The target is a DUF86 domain-containing protein from Fretibacterium, or possibly one domain of it: MVRAGAGMLLGDLYMSVENILRLFIEGVYKEKIPKDESWHKRLVDAGEEKGLLPPDIEPTLNGMRRFRHRLTHGYGIEMDEALLRENIPEAIRVYEKVETHIKSLFPELNEQL

The starting binder is an antibody Fv: VH: EVQLVQSGAEVKKPGESLKISCKGSGYFLPDFPLHWVRQAPGQRLEWMGSIDDEEDKIAYNQKFKDRFVFSLDTSVSTAYLQISSLKAEDTAVYYCARGNDKRFYYWGQGTTVTVSS VL: DIQMTQSPSSVSASVGDRVTITCSASQGIGSSLNWYQQKPGKAPKLLIYHANRLYSGVPSRFSGSGSGTDFTLTISSLQPEDFATYYCQYQDEYTSTFGGGTKLEIK

Backbone model:
């Protein structure tokens, strides 16, 4: 409670990437993804198909997505905190690579910062 | 770094059983679907099936749904392939691979299984 | 069932050559095609995904093209480390199918 656990941080990092993808797919490409059980997976898949994701981050991003799904539905399930902590640096790298990649695709966003 | 380390080579006789392990390390490995791929000597890669720890989701290639059993022990980040009633035609290299429903990103080094009298 | 057919089954070439390998799907698969490189005694490695995107660390002399049913892997200038067997792959949520492989040998 005093500090966020590794699981919460990984979930927050994933949601940040997901929000970027959603904004661009809906706002730039004018596409809606049906809100069903597969919505999060379809969003990541659409992001890859549109070239919004750099080439080496999808394995980690999909792992983060699947982990967040389990966190959402995993009442009473124990998590290996040490394993989760090992993944924090790569998850941060994934977020940073996506952000950098998006800024390279849409350079006008850099000017508005 | 993601790594998949498989158990060592096996030499078996027909009718015996074996269990190949695939231990993952690095990020999110227990949560990725894990695939098994066979390669008989001089032959193509052949997908055997997958196991996903999202509640009993196991898919077998129809060719391999008999005598081949996939399992997971997520507490030690290890997947298993068990083969029973071994036949000479089971002689092959067996790979584990991690990937999503579109491609395989990481492969184990392979486990060579030789079944001979 | 989607079947993947690779050609040629083998090719002999020299260092510096341009090599083209093809893969055909029995029905349309969009751009859902991957290429793997496998050296003798080693596990395969992902080279190209989504028909034409290079995976991390793959040299730019490799390229992929195609969509629908017909796909091509090209190596623009062969290097000694490129002599290997190459596999195409289609995968969906139900199954995975590899091509028969193309063995690239030193002439």
């Amino acid at each position: 409670m005093v500090r966020a656990g590794a699981g919460m941080l990984l979930g927050d990092l994933y949601m940040s990437v997901e929000n970027i993808l959603r904004l661009f797919i809906e706002g730039v490409y004018k596409e809606k993804i049906p809100k069903d059980e597969s919505w999060h997976k379809r969003l990541v898949d659409a992001g890859e198909e549109k070239g919004l994701l750099p080439p080496d981050i999808e394995p980690t991003l999909n792992g983060m997505r699947r982990f967040r799904h389990r966190l959402t539905h995993g009442y009473g399930i124990e998590m290996d905190e040490a394993l989760l902590r090992e993944n924090i640096p790569e998850a941060i790298r994934v977020y940073e690579k996506v952000e950098t990649h998006i800024k390279s695709l849409f350079p006008e966003l850099n000017e508005q910062l | 770094e993601v790594q998949l380390v498989q158990s060592g080579a096996e030499v078996k006789k027909p009718g015996e059983s074996l269990k190949i392990s695939c231990k993952g390390s690095g990020y999110f490995l227990p949560d990725f679907p894990l695939h098994w791929v066979r390669q008989a000597p001089g032959q193509r890669l052949e997908w055997m099936g997958s196991i996903d720890d999202e509640e009993d989701k196991i898919a077998y290639n129809q060719k391999f749904k008999d005598r081949f059993v996939f399992s997971l022990d997520t507490s030690v980040s290890t997947a298993y392939l068990q083969i029973s009633s071994l036949k000479a035609e089971d002689t092959a290299v067996y790979y584990c691979a991690r990937g999503n429903d579109k491609r395989f990103y990481y492969w184990g080094q392979g486990t060579t299984v030789t079944v001979s009298s | 069932d989607i079947q993947m057919t690779q050609s040629p089954s083998s090719v002999s070439a020299s260092v510096g050559d341009r090599v083209t390998i093809t893969c055909s799907a029995s029905q349309g698969i969009g751009s859902s095609l991957n290429w793997y490189q496998q050296k003798p005694g080693k596990a395969p490695k992902l080279l190209i995904y989504h028909a034409n995107r290079l995976y991390s660390g793959v040299p730019s002399r490799f390229s992929g093209s195609g969509s629908g049913t017909d796909f091509t892997l090209t190596i623009s200038s062969l290097q000694p480390e490129d002599f290997a067997t190459y596999y195409c792959q289609y995968q969906d949520e139900y199954t995975s199918t590899f091509g028969g492989g193309t063995k690239l040998e030193i002439k």

The site is mostly helical. An acidic patch of D45, E48 and E58 faces CDR-H3, the basic R66 and R70 face CDR-H2, and an uncharged surface around P59, G63 and M64 lies under CDR-H1. Binder residues carry H: or L: for the heavy or light chain, target residues have no prefix, and numbering is sequential along each chain. All structures and binding outcomes here are computed predictions, with nothing measured in the laboratory. Each step alters the working design, meaning the best one so far.

What does H:R103L do to a CDR-H3 whose arginine forms salt bridges with E48 and E58? Predicted binding is sharply reduced, and the arginine stays. The variant cannot be placed reliably on the target. Leucine is shorter and uncharged, so it probably leaves these glutamates without a partner.

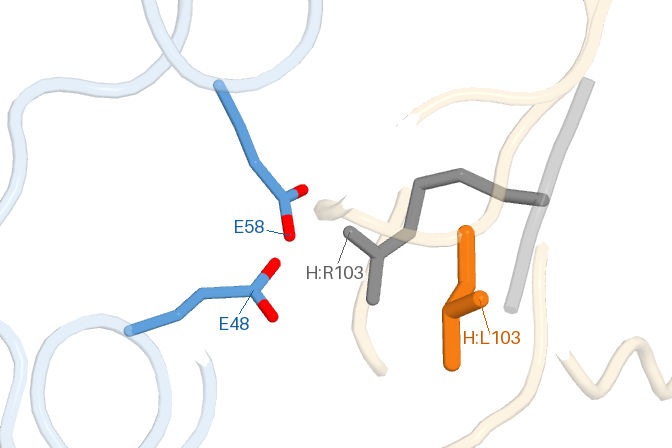
H:R103L is laid onto the earlier pose near E48 and E58, with the old side chain gray, the new one orange and target residues blue. These views use one predicted model apiece and draw its polar contacts as dashes; the description keeps to bonds found in a majority of the models.

In CDR-L2, L:R53 hydrogen bonds to the backbone of E48 and E49, so how does L:R53N fare? The predicted effect is negative, and the change is dropped. No dependable pose emerges. Asparagine can also donate hydrogen bonds, but it may be too short to reach that backbone.

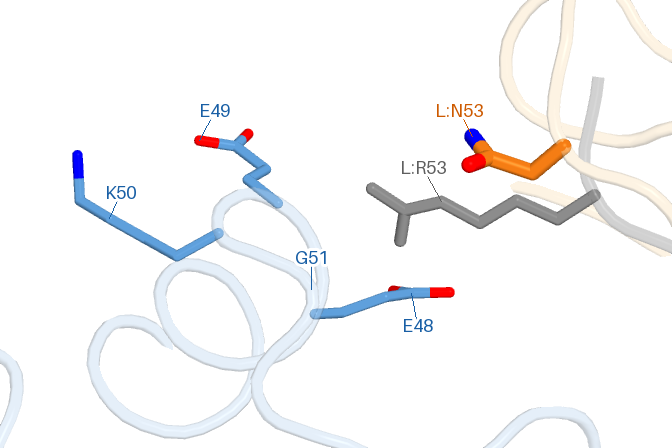
L:R53N is shown with E48, E49, K50 and G51.

What follows from H:G26Y/H:K102N, where the CDR-H1 glycine has no steady target contact and the CDR-H3 lysine lies against D45 in a salt bridge? The pair is predicted to diminish binding greatly and is discarded. Its position on the target is uncertain. Losing the charge opposite D45 is a plausible cause, but a bulky ring in place of glycine could also disturb CDR-H1.

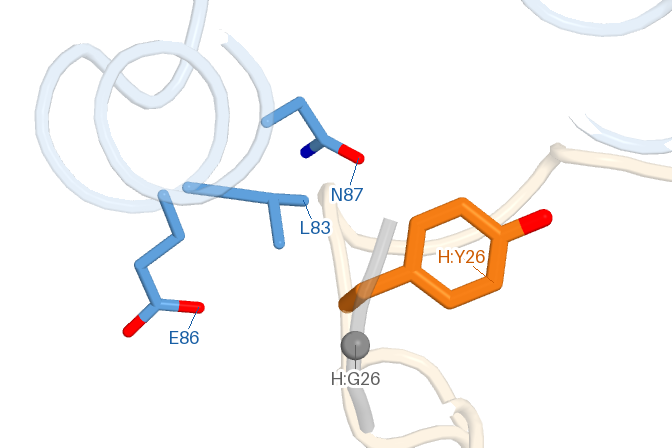
H:G26Y is laid onto the earlier pose beside L83, E86 and N87.

How does that same glycine, with no regular partner on the target, respond to H:G26D alone? Predicted binding is reduced, so glycine remains. There is no trustworthy pose, and contacts do not explain the loss. Glycine may allow a backbone shape that both aspartate and tyrosine find harder to adopt.

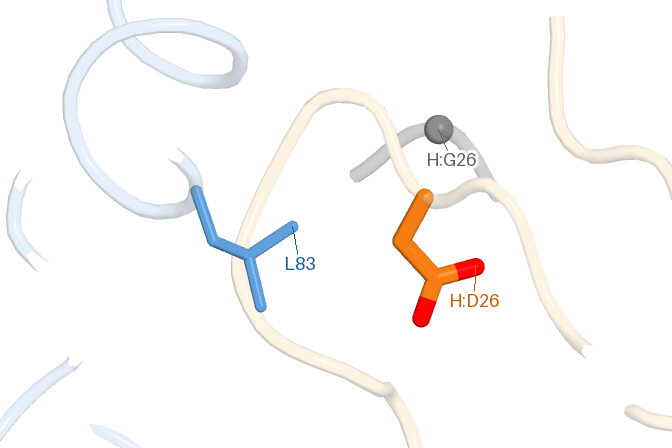
H:G26D is overlaid on the earlier pose near L83.

H:Y105 in CDR-H3 hydrogen bonds to E58 and rests against E58 and P59, while the framework residue L:Y49 touches P55. What comes of H:Y105R/L:Y49F? The predicted effect is strongly negative, and both tyrosines stay. The complex has no well-defined arrangement. Although arginine complements the charge of E58, it may replace the ring's packing poorly; the light-chain change could also contribute.

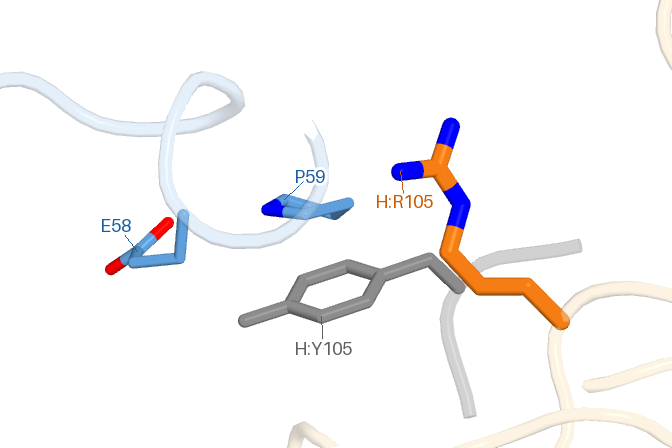
H:Y105R appears with E58 and P59.

What happens when H:D52E lengthens the CDR-H2 aspartate that forms a salt bridge with R66? This step is predicted to diminish binding markedly and is not kept. No reliable contacts can be read from it. Since the charge is preserved, the extra length may fit poorly in this particular design, but the cause is unclear.

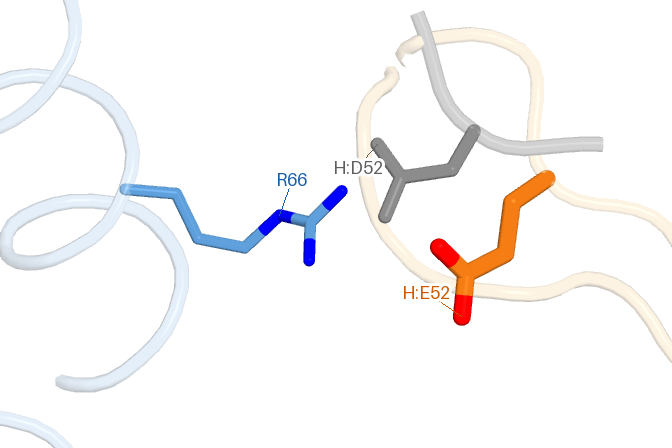
H:D52E is shown beside R66.

H:F32 in CDR-H1 sits against P59 and G63. How does H:F32L compare? Predicted binding is improved, and the variant becomes the working design. Leucine keeps the contact with P59 and touches N62 in place of G63. A smaller, branched hydrophobic side chain may fit this part of the helix better than a flat ring.

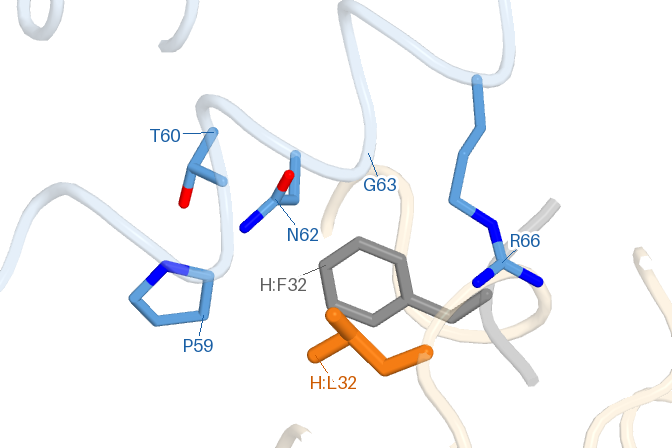
H:F32L is shown among P59, T60, N62, G63 and R66.

In the new working design, H:F28 of CDR-H1 nestles among L10, G63, M64, F67 and N87. What does adding a hydroxyl through H:F28Y do? Predicted binding is essentially unchanged, and phenylalanine is retained. Tyrosine packs only against G63, so the contacts alone would suggest a loss. Keeping an aromatic ring may be enough here.

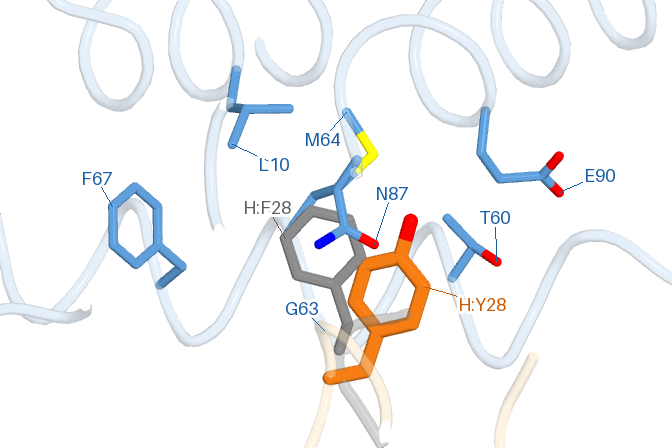
H:F28Y appears with target residues including L10, G63, M64, F67 and N87.

What is the effect of H:Y105V, given that the tyrosine now hydrogen bonds to E58 and leans on P59? Predicted binding is greatly reduced, and the working design stands. The variant finds no convincing pose. Valine is hydrophobic but short and has no hydroxyl, so it probably can neither bond to E58 nor cover P59 as the ring does.

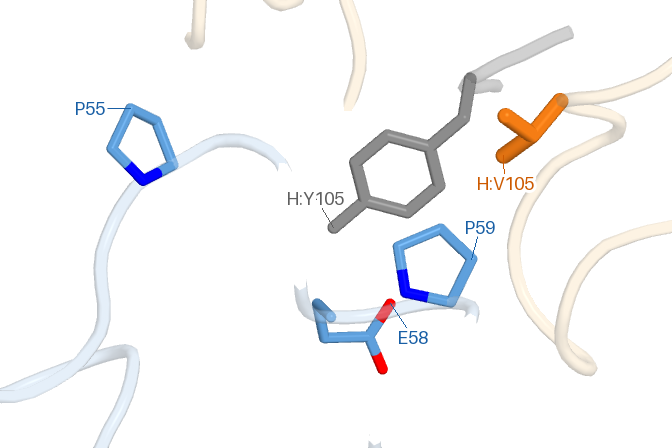
H:Y105V is drawn with P55, E58 and P59.

And what of H:F28D, which puts an acid where the ring meets L10, G63, M64, F67 and N87? The change is predicted to diminish binding and is set aside. Its contacts are uncertain. Burying a charge on a largely nonpolar surface is costly, which could explain why tyrosine is tolerated here and aspartate is not.

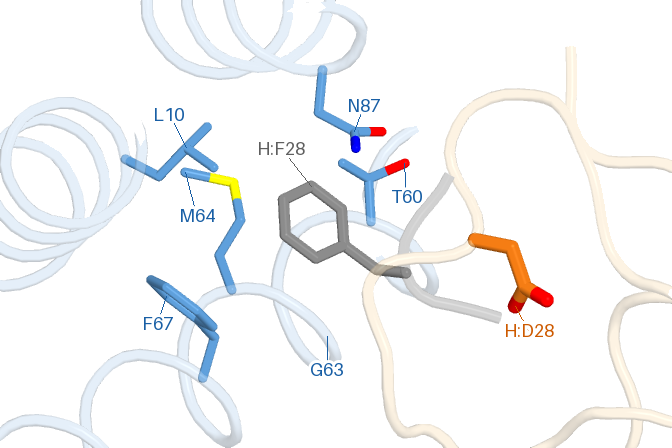
H:F28D is shown against L10, T60, G63, M64, F67 and N87.

With H:L32 in place and H:D52 still paired with R66, how does H:D52E fare now? Predicted binding is about the same, and aspartate stays. Glutamate keeps the salt bridge, while H:P33 gains packing against R66 and H:E54 a hydrogen bond to H69. The earlier attempt differed only at H:32, which suggests that a neighbouring loop can decide whether a change is tolerated.

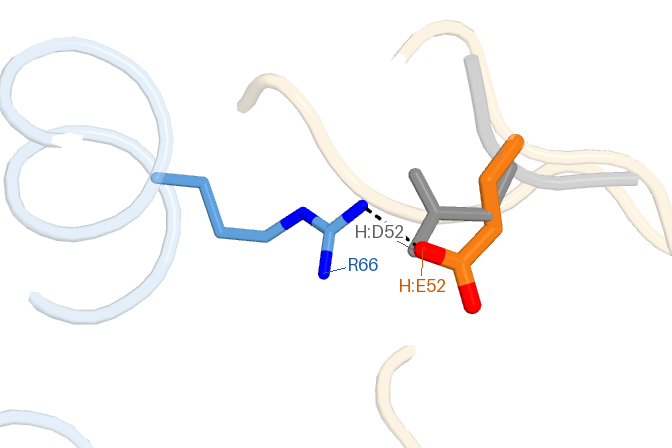
H:D52E is shown near R66, with the old binder laid onto the new pose.

What does H:Y105W/L:Q91M bring, replacing the tyrosine at E58 and P59 along with a CDR-L3 glutamine that has no steady target contact? The predicted effect is positive, and both changes enter the working design. Tryptophan lies across E58, P59 and N62, and H:P33 gains contact with R66, although H:105 and H:N100 lose their hydrogen bonds to E58. The broader ring may more than repay that loss. Methionine has no regular target partner either, but an indirect contribution cannot be excluded.

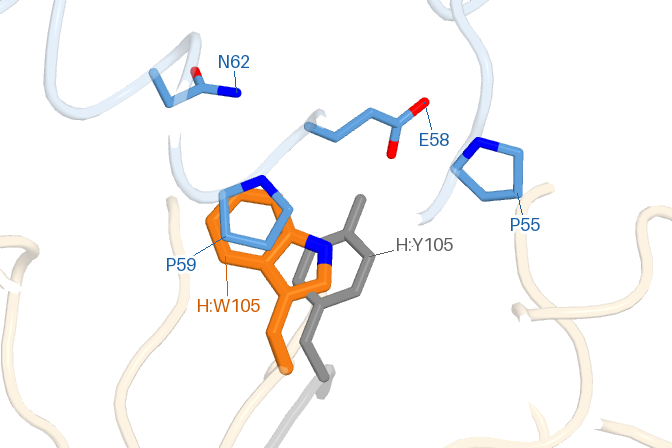
H:Y105W appears with P55, E58, P59 and N62.

H:P30 in CDR-H1 touches R66 and F67, and the new tryptophan covers E58, P59 and N62. Where does H:P30R/H:W105G lead? Predicted binding is severely reduced, and neither change is kept. Arginine only grazes M79 and L83, and glycine hardly reaches E58. H:P33 leaves R66, while H:N100 and H:R103 settle against E58 and L:Y55 against D56. Removing the large ring, the rigid proline or both probably shifts the interface.

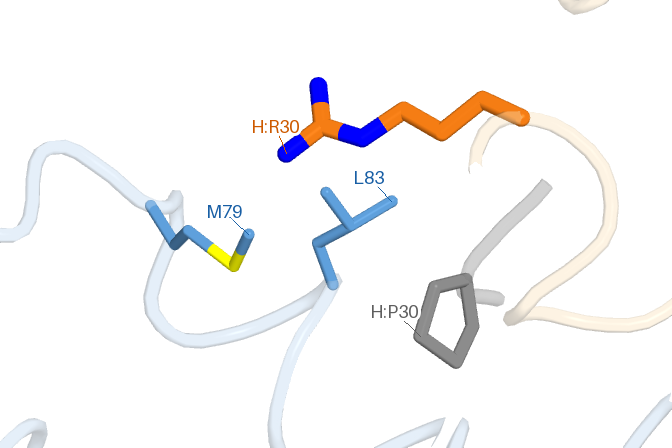
H:P30R is shown near M79 and L83, with the old binder laid onto the new pose.

What if H:Y27R/H:W105K puts positive charges in place of the CDR-H1 tyrosine against E90 and the tryptophan over E58, P59 and N62? The predicted effect is heavily negative, so both rings remain. No clear binding pose results. A nearby glutamate apparently does not ensure that a basic side chain can replace aromatic packing, though this step cannot separate the two changes.

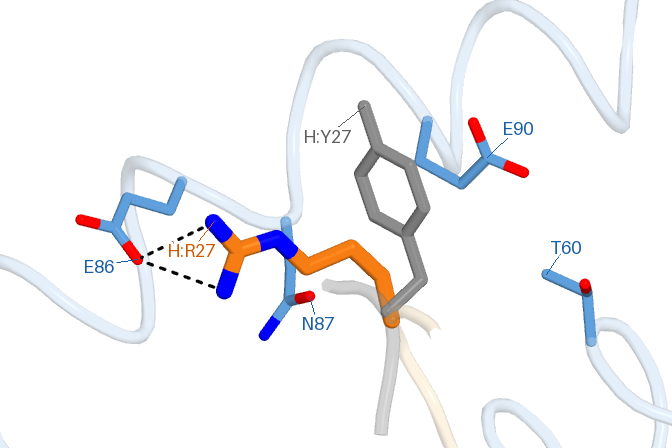
H:Y27R is drawn with T60, E86, N87 and E90.

In CDR-H2, H:D52 forms its salt bridge with R66 while H:E54 now only brushes R70. How does H:D52S/H:E54K turn out? Predicted binding is roughly unchanged, and the pair is not adopted. Serine makes scant contact with R66, as does lysine with H69, but H:D31 gains packing against G63 and F67. That packing may compensate, or the salt bridge may matter less than it appears to.

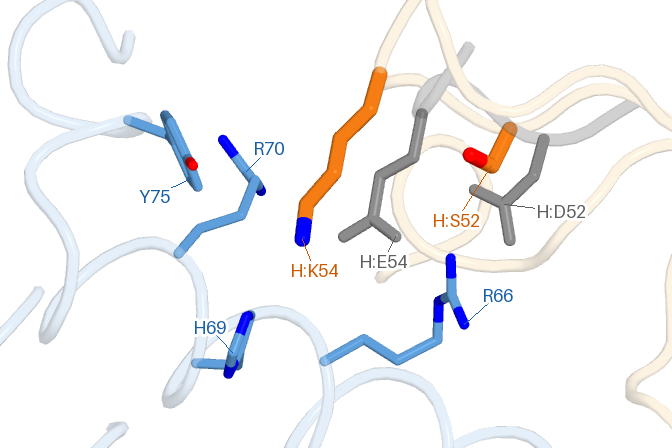
H:D52S/H:E54K is shown with R66, H69, R70 and Y75.

What results from H:L29K/L:S56R, where the CDR-H1 leucine touches M79 and the CDR-L2 serine touches D56? Together they are predicted to diminish binding, and both are dropped. Lysine has no lasting target contact, and arginine rests against D56 without forming a salt bridge. The pair seems to give up a hydrophobic contact for little in return.

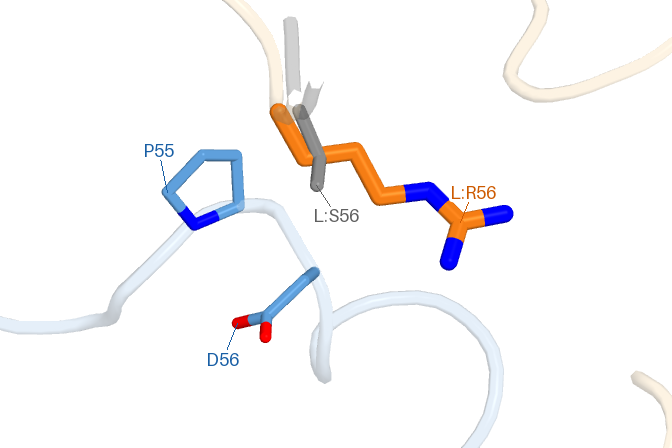
L:S56R appears beside P55 and D56.

H:Y27 lies against E90, so what does removing its hydroxyl with H:Y27F do? The predicted effect is about neutral, and tyrosine stays. Phenylalanine meets T60, N87 and E90, and L:H50 gains contact with E49. The hydroxyl appears dispensable in this design, and added contacts need not mean stronger predicted binding.

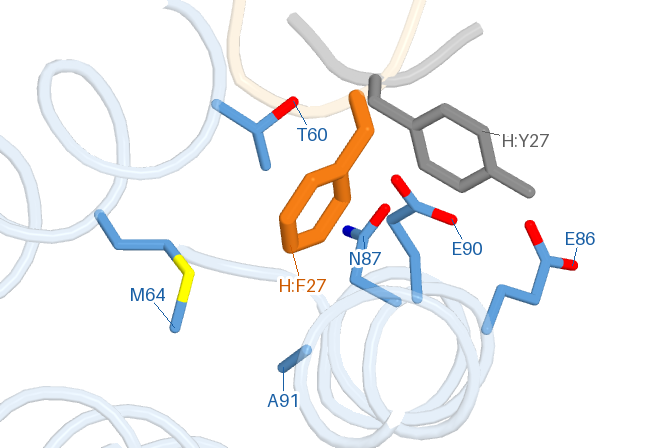
H:Y27F is shown with target residues including T60, N87 and E90.

H:D31 in CDR-H1 makes a backbone hydrogen bond to R66. What happens with H:D31L? The change is predicted to boost binding and joins the working design. Leucine preserves the backbone bond and packs against F67, R70 and I77. H:Y27 also gains contact with F67 and L83 and a hydrogen bond to the backbone of E78. Despite the arginines nearby, this spot seems to suit a hydrophobic side chain, perhaps because the nonpolar stem of R70 forms a surface with F67 and I77.

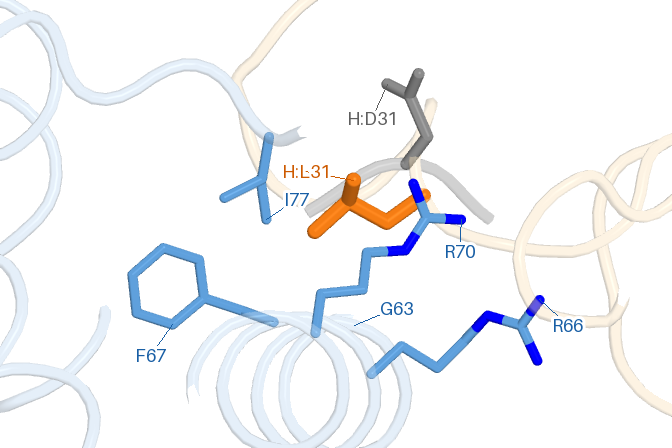
H:D31L is shown among G63, R66, F67, R70 and I77.

The best design overall carries H:D31L/H:F32L/H:Y105W/L:Q91M. Its predicted binding is greatly improved over the start, and its interface is modelled with confidence.

Its sequence is: VH: EVQLVQSGAEVKKPGESLKISCKGSGYFLPLLPLHWVRQAPGQRLEWMGSIDDEEDKIAYNQKFKDRFVFSLDTSVSTAYLQISSLKAEDTAVYYCARGNDKRFWYWGQGTTVTVSS VL: DIQMTQSPSSVSASVGDRVTITCSASQGIGSSLNWYQQKPGKAPKLLIYHANRLYSGVPSRFSGSGSGTDFTLTISSLQPEDFATYYCQYMDEYTSTFGGGTKLEIK

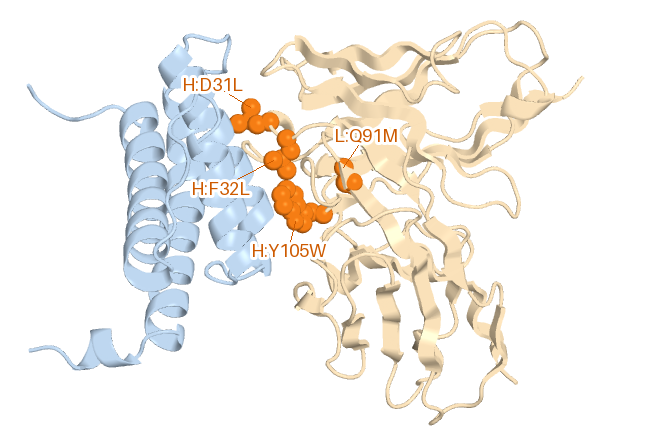
The whole final complex is shown with the target pale blue, the binder pale orange and side chains that differ from the start as orange spheres.

For this target, the predictions favor a hydrophobic centre flanked by complementary charges. In CDR-H1, that means an aromatic ring at H:28 against L10, G63, M64 and F67, tyrosine or phenylalanine at H:27, leucine at H:31 toward F67 and I77, and leucine at H:32 by N62. In CDR-H3, they favor a large aromatic at H:105 over E58 and P59, with tryptophan doing best in the company of L:M91.

Around the acidic patch, the predictions favor long basic side chains: H:R103 for E48 and E58, L:R53 for the backbone of E48 and E49, and probably H:K102 for D45. On the other flank, the acids H:D52, H:D53 and H:E54 pair with R66 and R70, although H:D52 and H:E54 can be replaced together at little predicted cost.

The changes to avoid are shortening and neutralizing those basic residues, putting an acid at H:28 and replacing H:G26. Every variant with a small or charged residue at H:105 also has much weaker predicted binding, though only valine is tested alone. Even a conservative change, such as glutamate at H:52, needs judging in the design that will carry it.